The target is a universal stress protein from Halobacteria.

Target sequence: MTDSFLETVLVPIANERDAEQTCEAILGKLGDDSATVHVVHVIEKAGGAPDKASVTQREERAERIFELVESTLAGTNTDVDTEILYGTDVAGTILDRARDLEATSIVFTPRGASRWVKLLTGDVAQKLLTNTDRPLVILPRPDHE

Starting minibinder sequence: QRYLEFGKNTPIIQVPLEQYSSHMKSVKAFFKKLPKDIKVKFYGLRETYDKDGKLIDEEIKYYEFKYNQ

Computed backbone of the complex, before any changes:
Amino acid sequence: MTDSFLETVLVPIANERDAEQTCEAILGKLGDDSATVHVVHVIEKAGGAPDKASVTQREERAERIFELVESTLAGTNTDVDTEILYGTDVAGTILDRARDLEATSIVFTPRGASRWVKLLTGDVAQKLLTNTDRPLVILPRPDHE
Amino acid sequence: QRYLEFGKNTPIIQVPLEQYSSHMKSVKAFFKKLPKDIKVKFYGLRETYDKDGKLIDEEIKYYEFKYNQ
Repeated sequence: MTDSFLETVLVPIANERDAEQTCEAILGKLGDDSATVHVVHVIEKAGGAPDKASVTQREERAERIFELVESTLAGTNTDVDTEILYGTDVAGTILDRARDLEATSIVFTPRGASRWVKLLTGDVAQKLLTNTDRPLVILPRPDHE
Repeated sequence: QRYLEFGKNTPIIQVPLEQYSSHMKSVKAFFKKLPKDIKVKFYGLRETYDKDGKLIDEEIKYYEFKYNQ
């Protein structure tokens, strides 16, 4: 039986390496019998609409990210959904989707090597820490490089 | 500012302060069931900002779970 704070988990993933490390951290620290993992990739619409070719390339990258997630979590008891999000504010887009899904938590791994949460690099991580209205689960990267 | 220290192998769970007590039991129960040694840092946090976006108040609750299996 999955605890309520991990019943529906929103997992923002920025790139292929992030996908590998985050999924491995989920399995390594949270186990493989979570209820639902909803993986999102945000395509940012900063400063204006990009051309169609640029959007297509970003969407193709998102599909590669999702293929990595699905293959890494294959054979587990984890139910996986994937979704591309579009927005001008990446953290706000993630928080809005978590609200719409009624996600029980948001799970991510930090970028960089810092051992201090306050020193995590990336505007997105800090905005999530500051503005979350639900549990935020911050997993250490599983590779001990 | 060390209340959010991220350990190398330590998950951190941060909740809005008003949710700290309601989540405490479920977080404890979840990590207690895991079959390995684990330390987890659990924070309740409330930050208050003025209309210019400046942090003017901060309240924190903290608990650390340590389980050996």

All structures and effects described here were predicted by computation and scored at the interface, not measured.

## Variant 1

The edits Leu4→Ile and Asn9→Met changed two loop residues of the binder. Leu4 had no steady target contact, while Asn9 hydrogen-bonded to target His144. The variant was far inferior to the starting design by the score. It yielded no reliable binding pose. Methionine cannot replace an amide's hydrogen bonding, which may have mattered, but the two edits could not be separated.

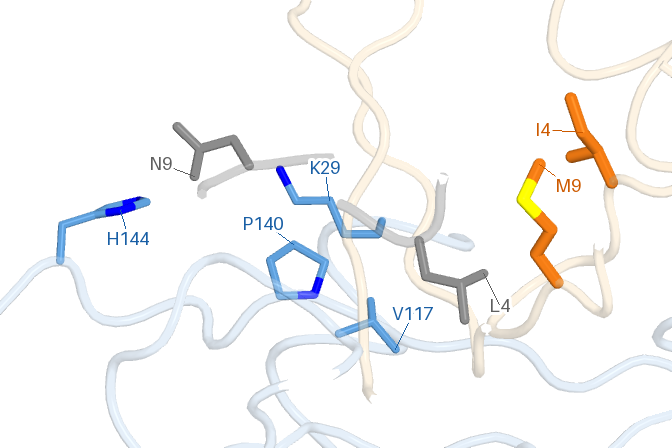
Leu4→Ile and Asn9→Met laid onto the earlier pose, with old side chains gray, new ones orange and target Lys29, Val117, Pro140 and His144 blue. These views use one predicted model apiece and draw its polar contacts as dashes; the text counts only contacts that most of the models share.

## Variant 2

Next came Leu4→Pro, Ile13→Asn and Leu34→Tyr. Ile13, in the binder's first strand, packed against target Phe5 and Val137, and loop residue Leu34 grazed target Lys29. Predicted binding was much weaker, and the starting design remained the running best. Again no pose could be trusted. A polar asparagine facing two hydrophobic side chains was a plausible cause.

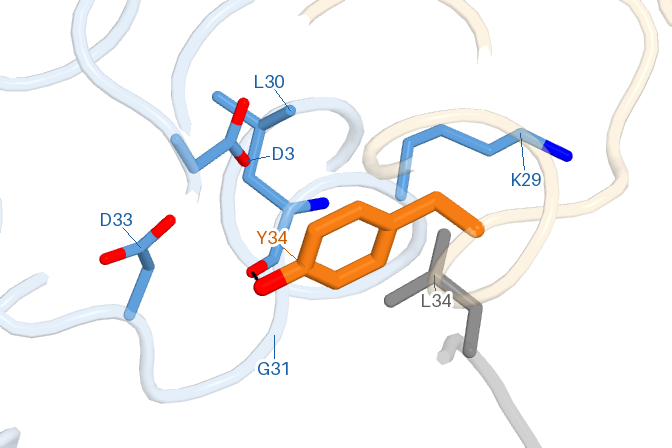
Leu34→Tyr, with target Lys29, Leu30, Gly31 and Asp33.

## Variant 3

Leu4→Pro was paired with Phe6→Met, in the same binder loop. Phe6 had rested on target Pro110, Ile138, Leu139 and Pro140. This variant was superior by the score and became the running best, carrying both edits forward. Pro4 made no steady contact and Met6 only brushed target Arg115, so the contacts did not explain the gain.

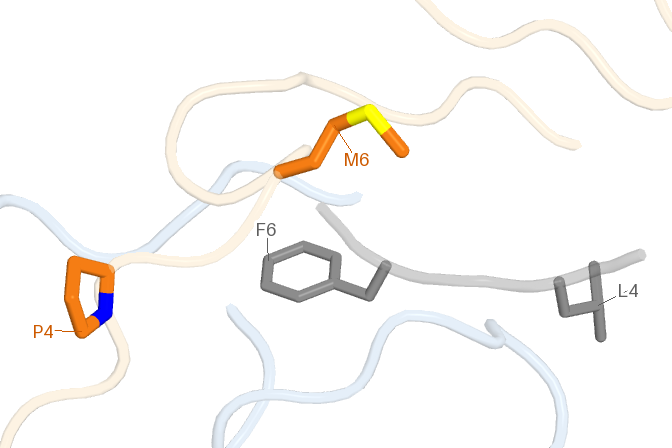
Phe6→Met and Leu4→Pro, with the old binder laid onto the new pose and no target residue close enough to draw.

## Variant 4

This variant combined Arg2→Val, Glu5→Gly and Ser26→Phe. The two loop residues had no steady target contact, while Ser26, in the binder's first helix, lay against target Phe5. Predicted binding fell far below that of the running best. Yet Val2 packed on target Trp116, Phe26 on target Asp3 and Phe5, and Met6 on target Pro110 and Ile138. These added contacts did not account for the loss, though glycine may have loosened the loop.

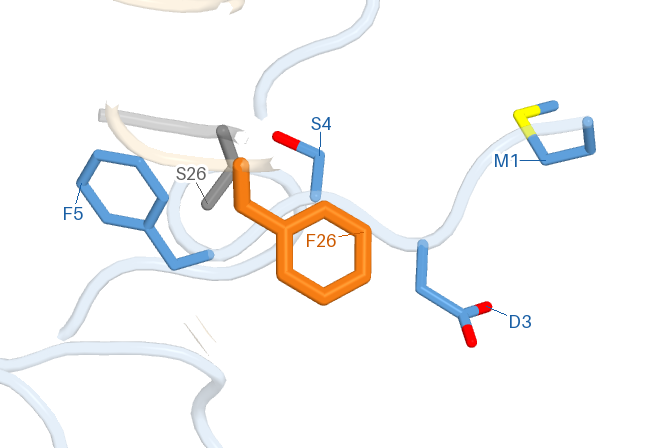
Ser26→Phe, with target Met1, Asp3, Ser4 and Phe5.

## Variant 5

The binder received Tyr3→His, Ile13→Thr and His23→Phe. Loop residue Tyr3 had grazed target Ala113, Ile13 had packed on target Phe5 and Val137, and helical His23 on target Pro135. By the score, the result was far inferior. No dependable pose emerged. As in variant 2, position 13 had become more polar, suggesting that it needed a hydrophobic side chain.

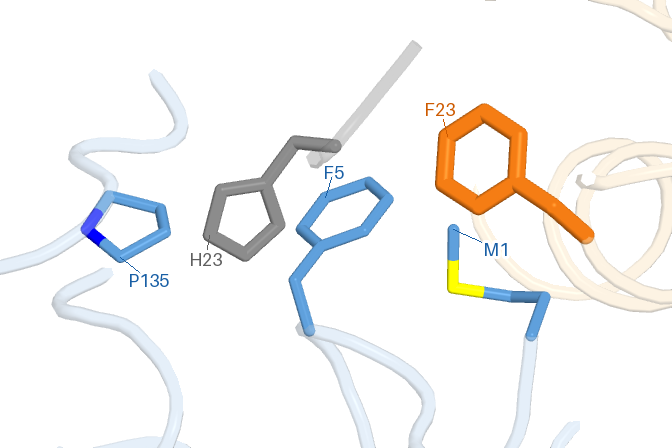
His23→Phe laid onto the earlier pose, with target Met1, Phe5 and Pro135.

## Variant 6

Ile12→Val and Gln19→Asp altered the binder's first strand and first helix. Ile12 packed on target Val117 and Ile138 and shared a backbone hydrogen bond with the latter, while Gln19 hydrogen-bonded to the backbone of target Asp133. Predicted binding was weaker. Val12 kept both links to Ile138 and traded Val117 for target Trp116, but Asp19 lost steady contact. Aspartate is shorter than glutamine and cannot donate a side-chain hydrogen bond, making it the likelier cause.

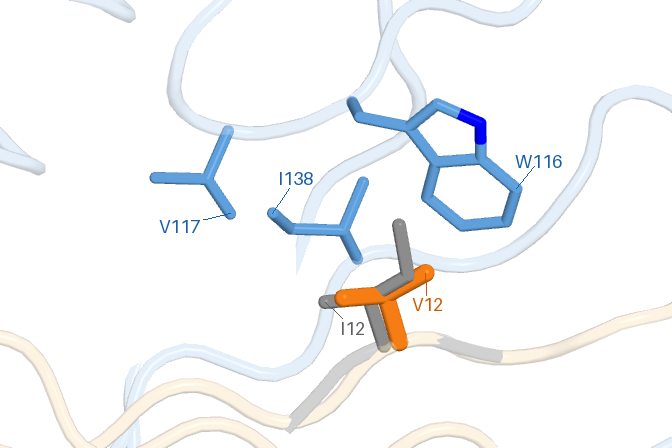
Ile12→Val, with target Trp116, Val117 and Ile138.

## Variant 7

The edits were Pro11→Ile, Phe30→Tyr and Lys36→Asp. Pro11, in the first strand, touched target Lys29 and Pro140, and helical Phe30 packed on target Phe5, Leu6 and Leu30. Loop residue Lys36 had no steady partner. Predicted binding was stronger, and all three edits entered the running best.

The pose shifted. Ile11 packed on target Lys29 and Leu139, while Tyr30 kept Phe5 and Leu6 and hydrogen-bonded to the Lys29 backbone. Binder Met6 gained target Ile138 and Leu139, binder Asn9 and Leu34 lost their contacts with Lys29, and Asp36 stayed clear of the target. Isoleucine suits a strand better than proline, and tyrosine adds a hydroxyl to the ring, so either could have helped.

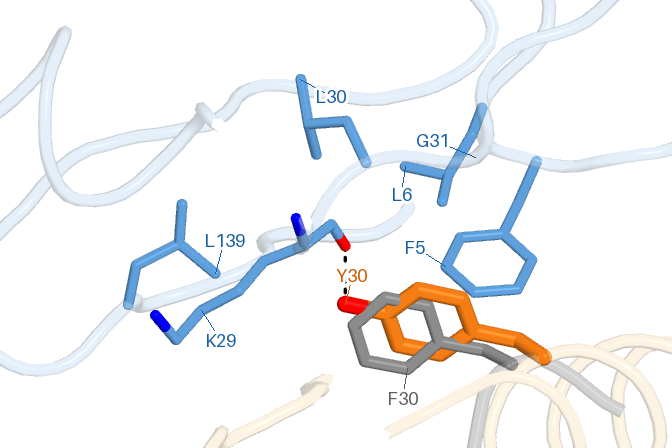
Phe30→Tyr, with target Phe5, Leu6, Lys29 and Leu30.

## Variant 8

Pro16→Asp was tested with Lys25→Leu. Pro16, at the end of the binder's first strand, packed on target Asp133 and Arg134, whereas helical Lys25 had no steady contact. The variant proved far inferior by the score. Asp16 only skimmed target Thr132 and Asp133, Leu25 found no partner, and binder Gln19 lost its hydrogen bond. Replacing a rigid ring with a negative charge beside Asp133 may have unsettled this end of the interface.

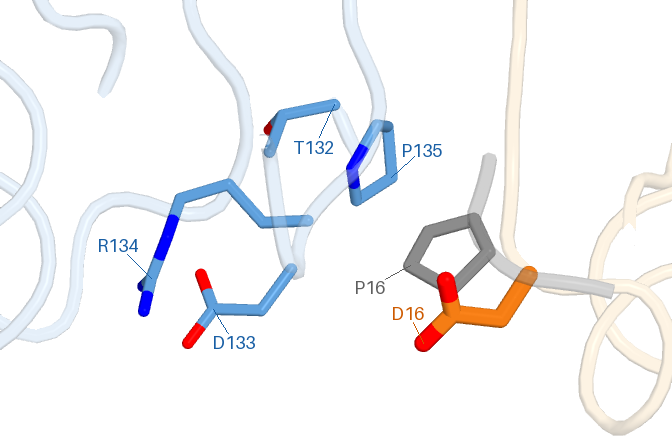
Pro16→Asp, with target Thr132, Asp133, Arg134 and Pro135.

## Variant 9

Here Gly7→Asp accompanied His23→Phe. Loop residue Gly7 had lightly touched target Arg115 and Pro140, and His23 had packed on target Pro135. The pair gave weaker predicted binding than the running best. Asp7 packed on target Trp116, and Phe23 reached target Phe5 as well as Pro135. The contacts offered no explanation, although the loop may have needed glycine's flexibility.

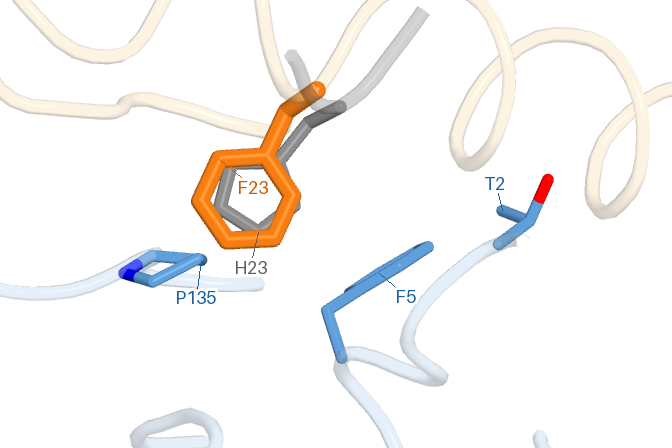
His23→Phe, with target Thr2, Phe5 and Pro135.

## Variant 10

This variant carried Gln14→Val, Lys28→Arg and Glu47→Gln. Gln14, in the first strand, hydrogen-bonded to the backbone of target Leu129 and paired backbone to backbone with target Leu136. Helical Lys28 had no steady contact, and Glu47, in the second strand, grazed target Thr130. The score was essentially unchanged, and the edits were not kept. Val14 preserved the pairing and packed on Leu129, Gln47 hydrogen-bonded to Thr130, and Arg28 remained free. The new contacts may have offset the lost glutamine bond.

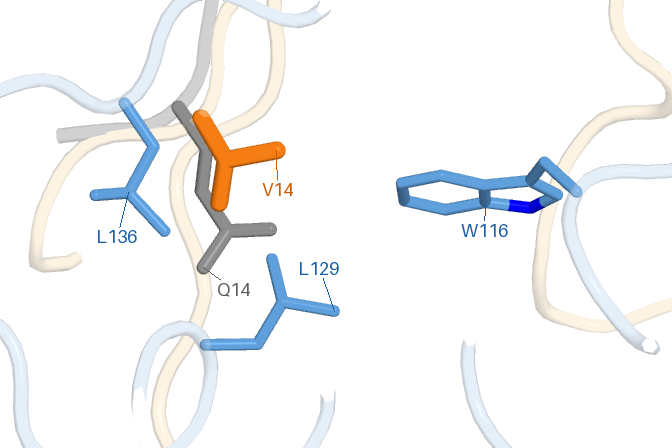
Gln14→Val, with target Trp116, Leu129 and Leu136.

## Variant 11

Pro4→Asp and Lys8→Ile both lay in the binder's opening loop, where Pro4 brushed target Val117 and Lys8 lay against target Glu145. Predicted binding stayed about the same, leaving the running best in place. Asp4 had no steady contact, and Ile8 packed on target Asp143. Such different chemistry with so little effect suggested that these side chains were peripheral.

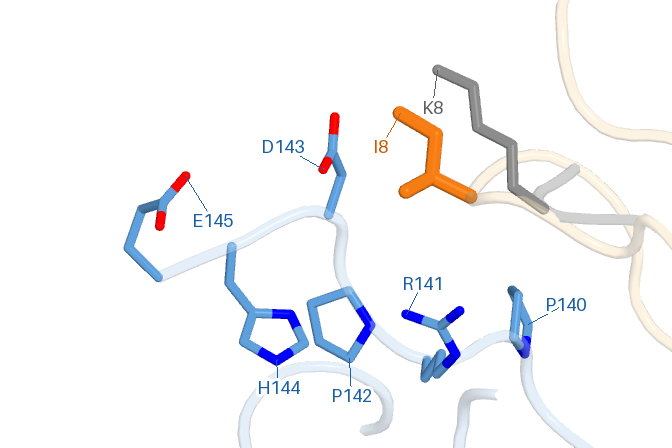
Lys8→Ile, with target residues Pro140 through Glu145.

## Variant 12

Met6→Gln was combined with Gln19→Glu. In the running best, Met6 now packed on target Pro110, Val117, Ile138, Leu139 and Pro140 and made a backbone hydrogen bond with target Arg115. Gln19 still bonded to the target Asp133 backbone. Predicted binding was far weaker. Gln6 hydrogen-bonded to the Ile138 backbone but packed only on Pro140, and Glu19 scarcely reached Asp133. Both edits probably cost something, one placing an amide on a hydrophobic patch and the other turning a hydrogen-bond donor into an acid.

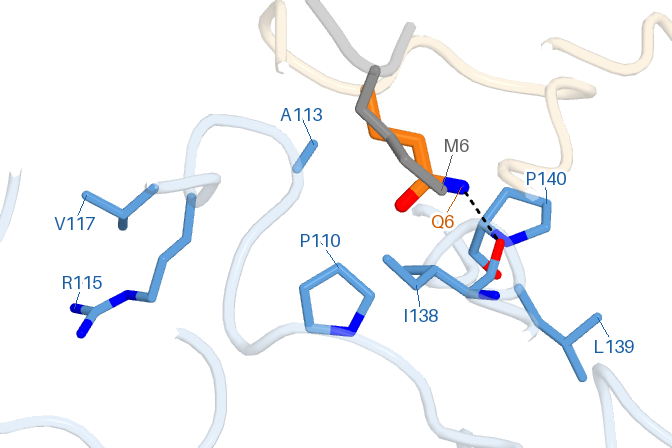
Met6→Gln, with target Pro110, Arg115, Val117, Ile138, Leu139 and Pro140.

## Variant 13

The binder next received Arg2→Phe, Gln14→Ile and Lys28→Arg. Of the old residues, only Gln14 had steady contacts, its hydrogen bonds to target Leu129 and Leu136. Superior by the score, this variant became the running best with all three edits. Ile14 kept the backbone pairing with Leu136 and packed on Leu129, which Phe2 also grazed. Arg28 stayed out of contact. Isoleucine may have covered the leucine better than valine did in variant 10, but the accompanying edits differed, so it could not take sole credit.

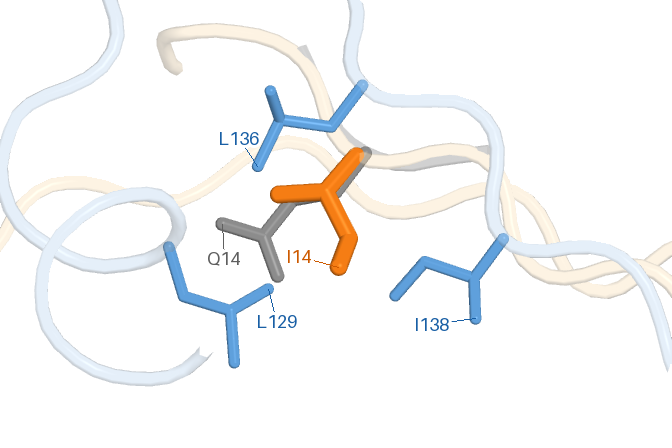
Gln14→Ile, with target Leu129, Leu136 and Ile138.

## Variant 14

Met6→Tyr, Ile13→Trp and Gln19→Asp changed three interface residues of the binder. Met6 had packed on target Pro110, Arg115, Ile138 and Pro140, Ile13 on target Phe5 and Val137, and Gln19 had bonded to target Asp133. The score placed the variant far below the running best. Tyr6 traded Pro140 for target Trp116 and made a backbone bond with Arg115, Trp13 added target Leu6, and Asp19 again lost contact. Binder His23 left target Pro135, and binder Tyr30 left Phe5. The bulky tryptophan may have pushed the helix away, compounding the loss at position 19.

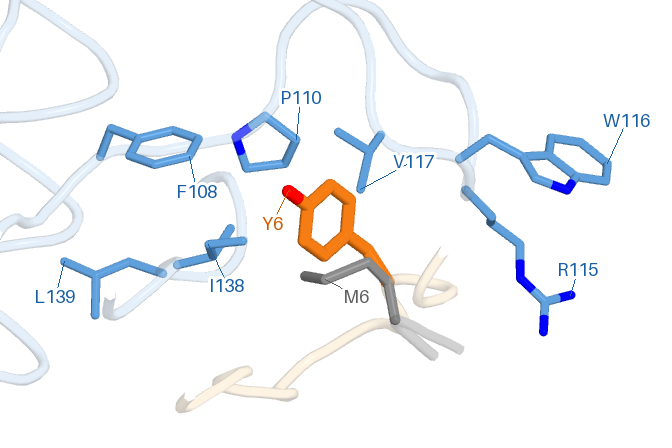
Met6→Tyr, with target Pro110, Arg115, Trp116 and Ile138.

## Variant 15

The edits were Ile11→Trp, Val15→Leu and His23→Gln. Binder Ile11 packed on target Lys29 and Leu139, while Val15 and His23 both rested on target Pro135. The variant was inferior by the score. Trp11 additionally reached target Leu6, Val137 and Pro140, and Leu15 kept Pro135, but Gln23 only brushed Pro135 and target Phe5. Looser packing at position 23 or crowding along the strand may have outweighed the extra contacts.

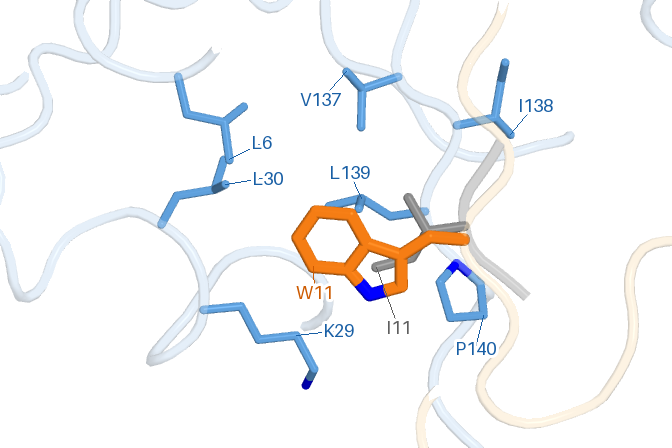
Ile11→Trp, with target Leu6, Lys29, Val137, Leu139 and Pro140.

## Variant 16

Gln19→Ile and Val27→Arg both fell in the binder's first helix, where Gln19 bonded to the target Asp133 backbone and Val27 packed on target Phe5. Much weaker predicted binding followed. Ile19 merely skimmed the target loop, and Arg27 had no steady contact. Binder Ile13 lost target Val137, and binder Tyr30 lost target Leu6 and its hydrogen bond. Removing a donor and putting a charge beside Phe5 probably displaced the helix.

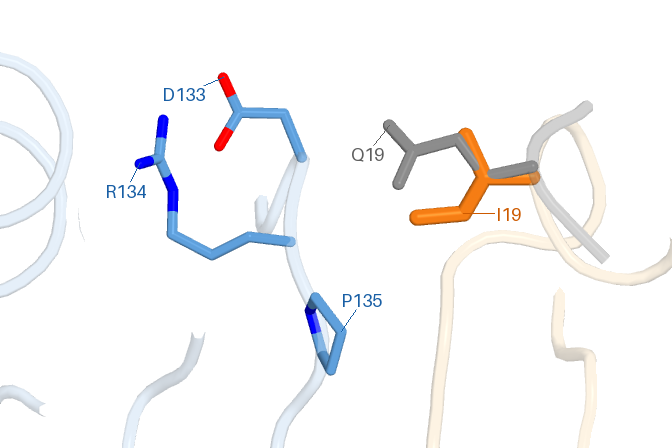
Gln19→Ile, with target Asp133, Arg134 and Pro135.

## Variant 17

This variant combined Lys8→Leu, Ile12→Lys and Tyr30→Ile. Lys8 had no steady contact in the running best, Ile12 packed on and paired with target Ile138, and Tyr30 packed on target Phe5 and Leu6 while bonding to the target Lys29 backbone. It was far inferior by the score. Leu8 reached target Pro142, but Lys12 kept only the backbone pairing and Ile30 only the packing. Losing hydrophobic cover at position 12 and the hydroxyl at position 30 were both likely contributors.

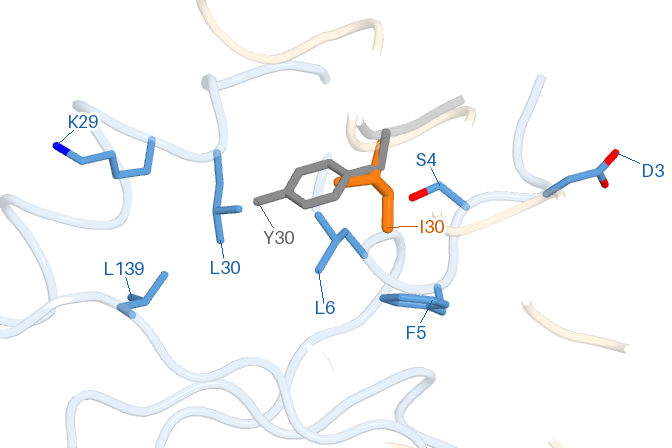
Tyr30→Ile, with target Phe5, Leu6, Lys29 and Leu30.

## Variant 18

Tyr3→Leu, Gln19→Met and Glu47→Arg were made together. Binder Tyr3 packed on target Trp116, Gln19 bonded to target Asp133, and Glu47 grazed target Thr130. Predicted binding was again far weaker. Leu3 only brushed target Lys118, Met19 packed on target Arg134, and Arg47 hydrogen-bonded to the backbones of target Thr130 and Thr132. These new contacts apparently could not replace the aromatic packing and the glutamine's bond.

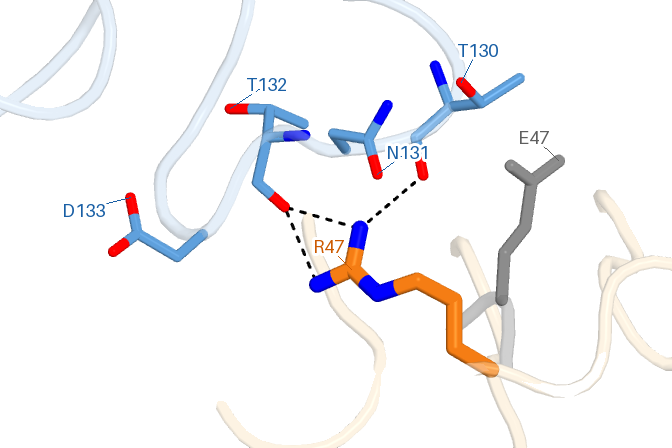
Glu47→Arg, with the old binder laid onto the new pose and target Thr130, Asn131, Thr132 and Asp133 drawn.

## What the target favors

The overall best was variant 13, far superior to the start by the score and with a confidently predicted interface. It carried Arg2→Phe, Leu4→Pro, Phe6→Met, Pro11→Ile, Gln14→Ile, Lys28→Arg, Phe30→Tyr and Lys36→Asp.

Final sequence: QFYPEMGKNTIIIIVPLEQYSSHMKSVRAYFKKLPDDIKVKFYGLRETYDKDGKLIDEEIKYYEFKYNQ

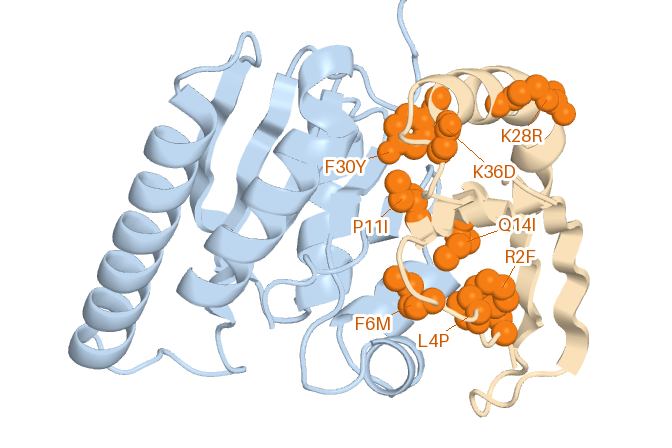
The final complex, with the target pale blue, the binder pale orange and side chains that differ from the start as orange spheres.

Because edits always came in groups, each positional preference is an inference. The predictions favored a binder strand paired with the target's Leu136–Leu139 strand through the backbones of positions 12 and 14. Medium-sized, branched hydrophobic residues suited it: isoleucine at 11 through 14 and valine at 15, followed by Pro16 against the target's Asp133 loop. In the binder's opening loop, Met6 covered the patch around target Pro110 and Ile138, and Tyr3 lay on target Trp116.

In the binder helix, the predictions favored His23 on target Pro135, small Ser26 and Val27 on target Phe5, and Tyr30 for both packing and a hydrogen bond to the target Lys29 backbone. Gln19 supplied a bond to the target Asp133 backbone, and every variant replacing it was inferior by the score.

The predictions argued against polar or charged residues at binder positions 6, 12, 13 and 27, acids at 16 and 19, and tryptophan at 11 or 13. Extra contacts alone were a poor guide: the favored designs kept a snug hydrophobic fit along with their hydrogen bonds to the target's Lys29, Asp133, Leu136 and Ile138 backbones.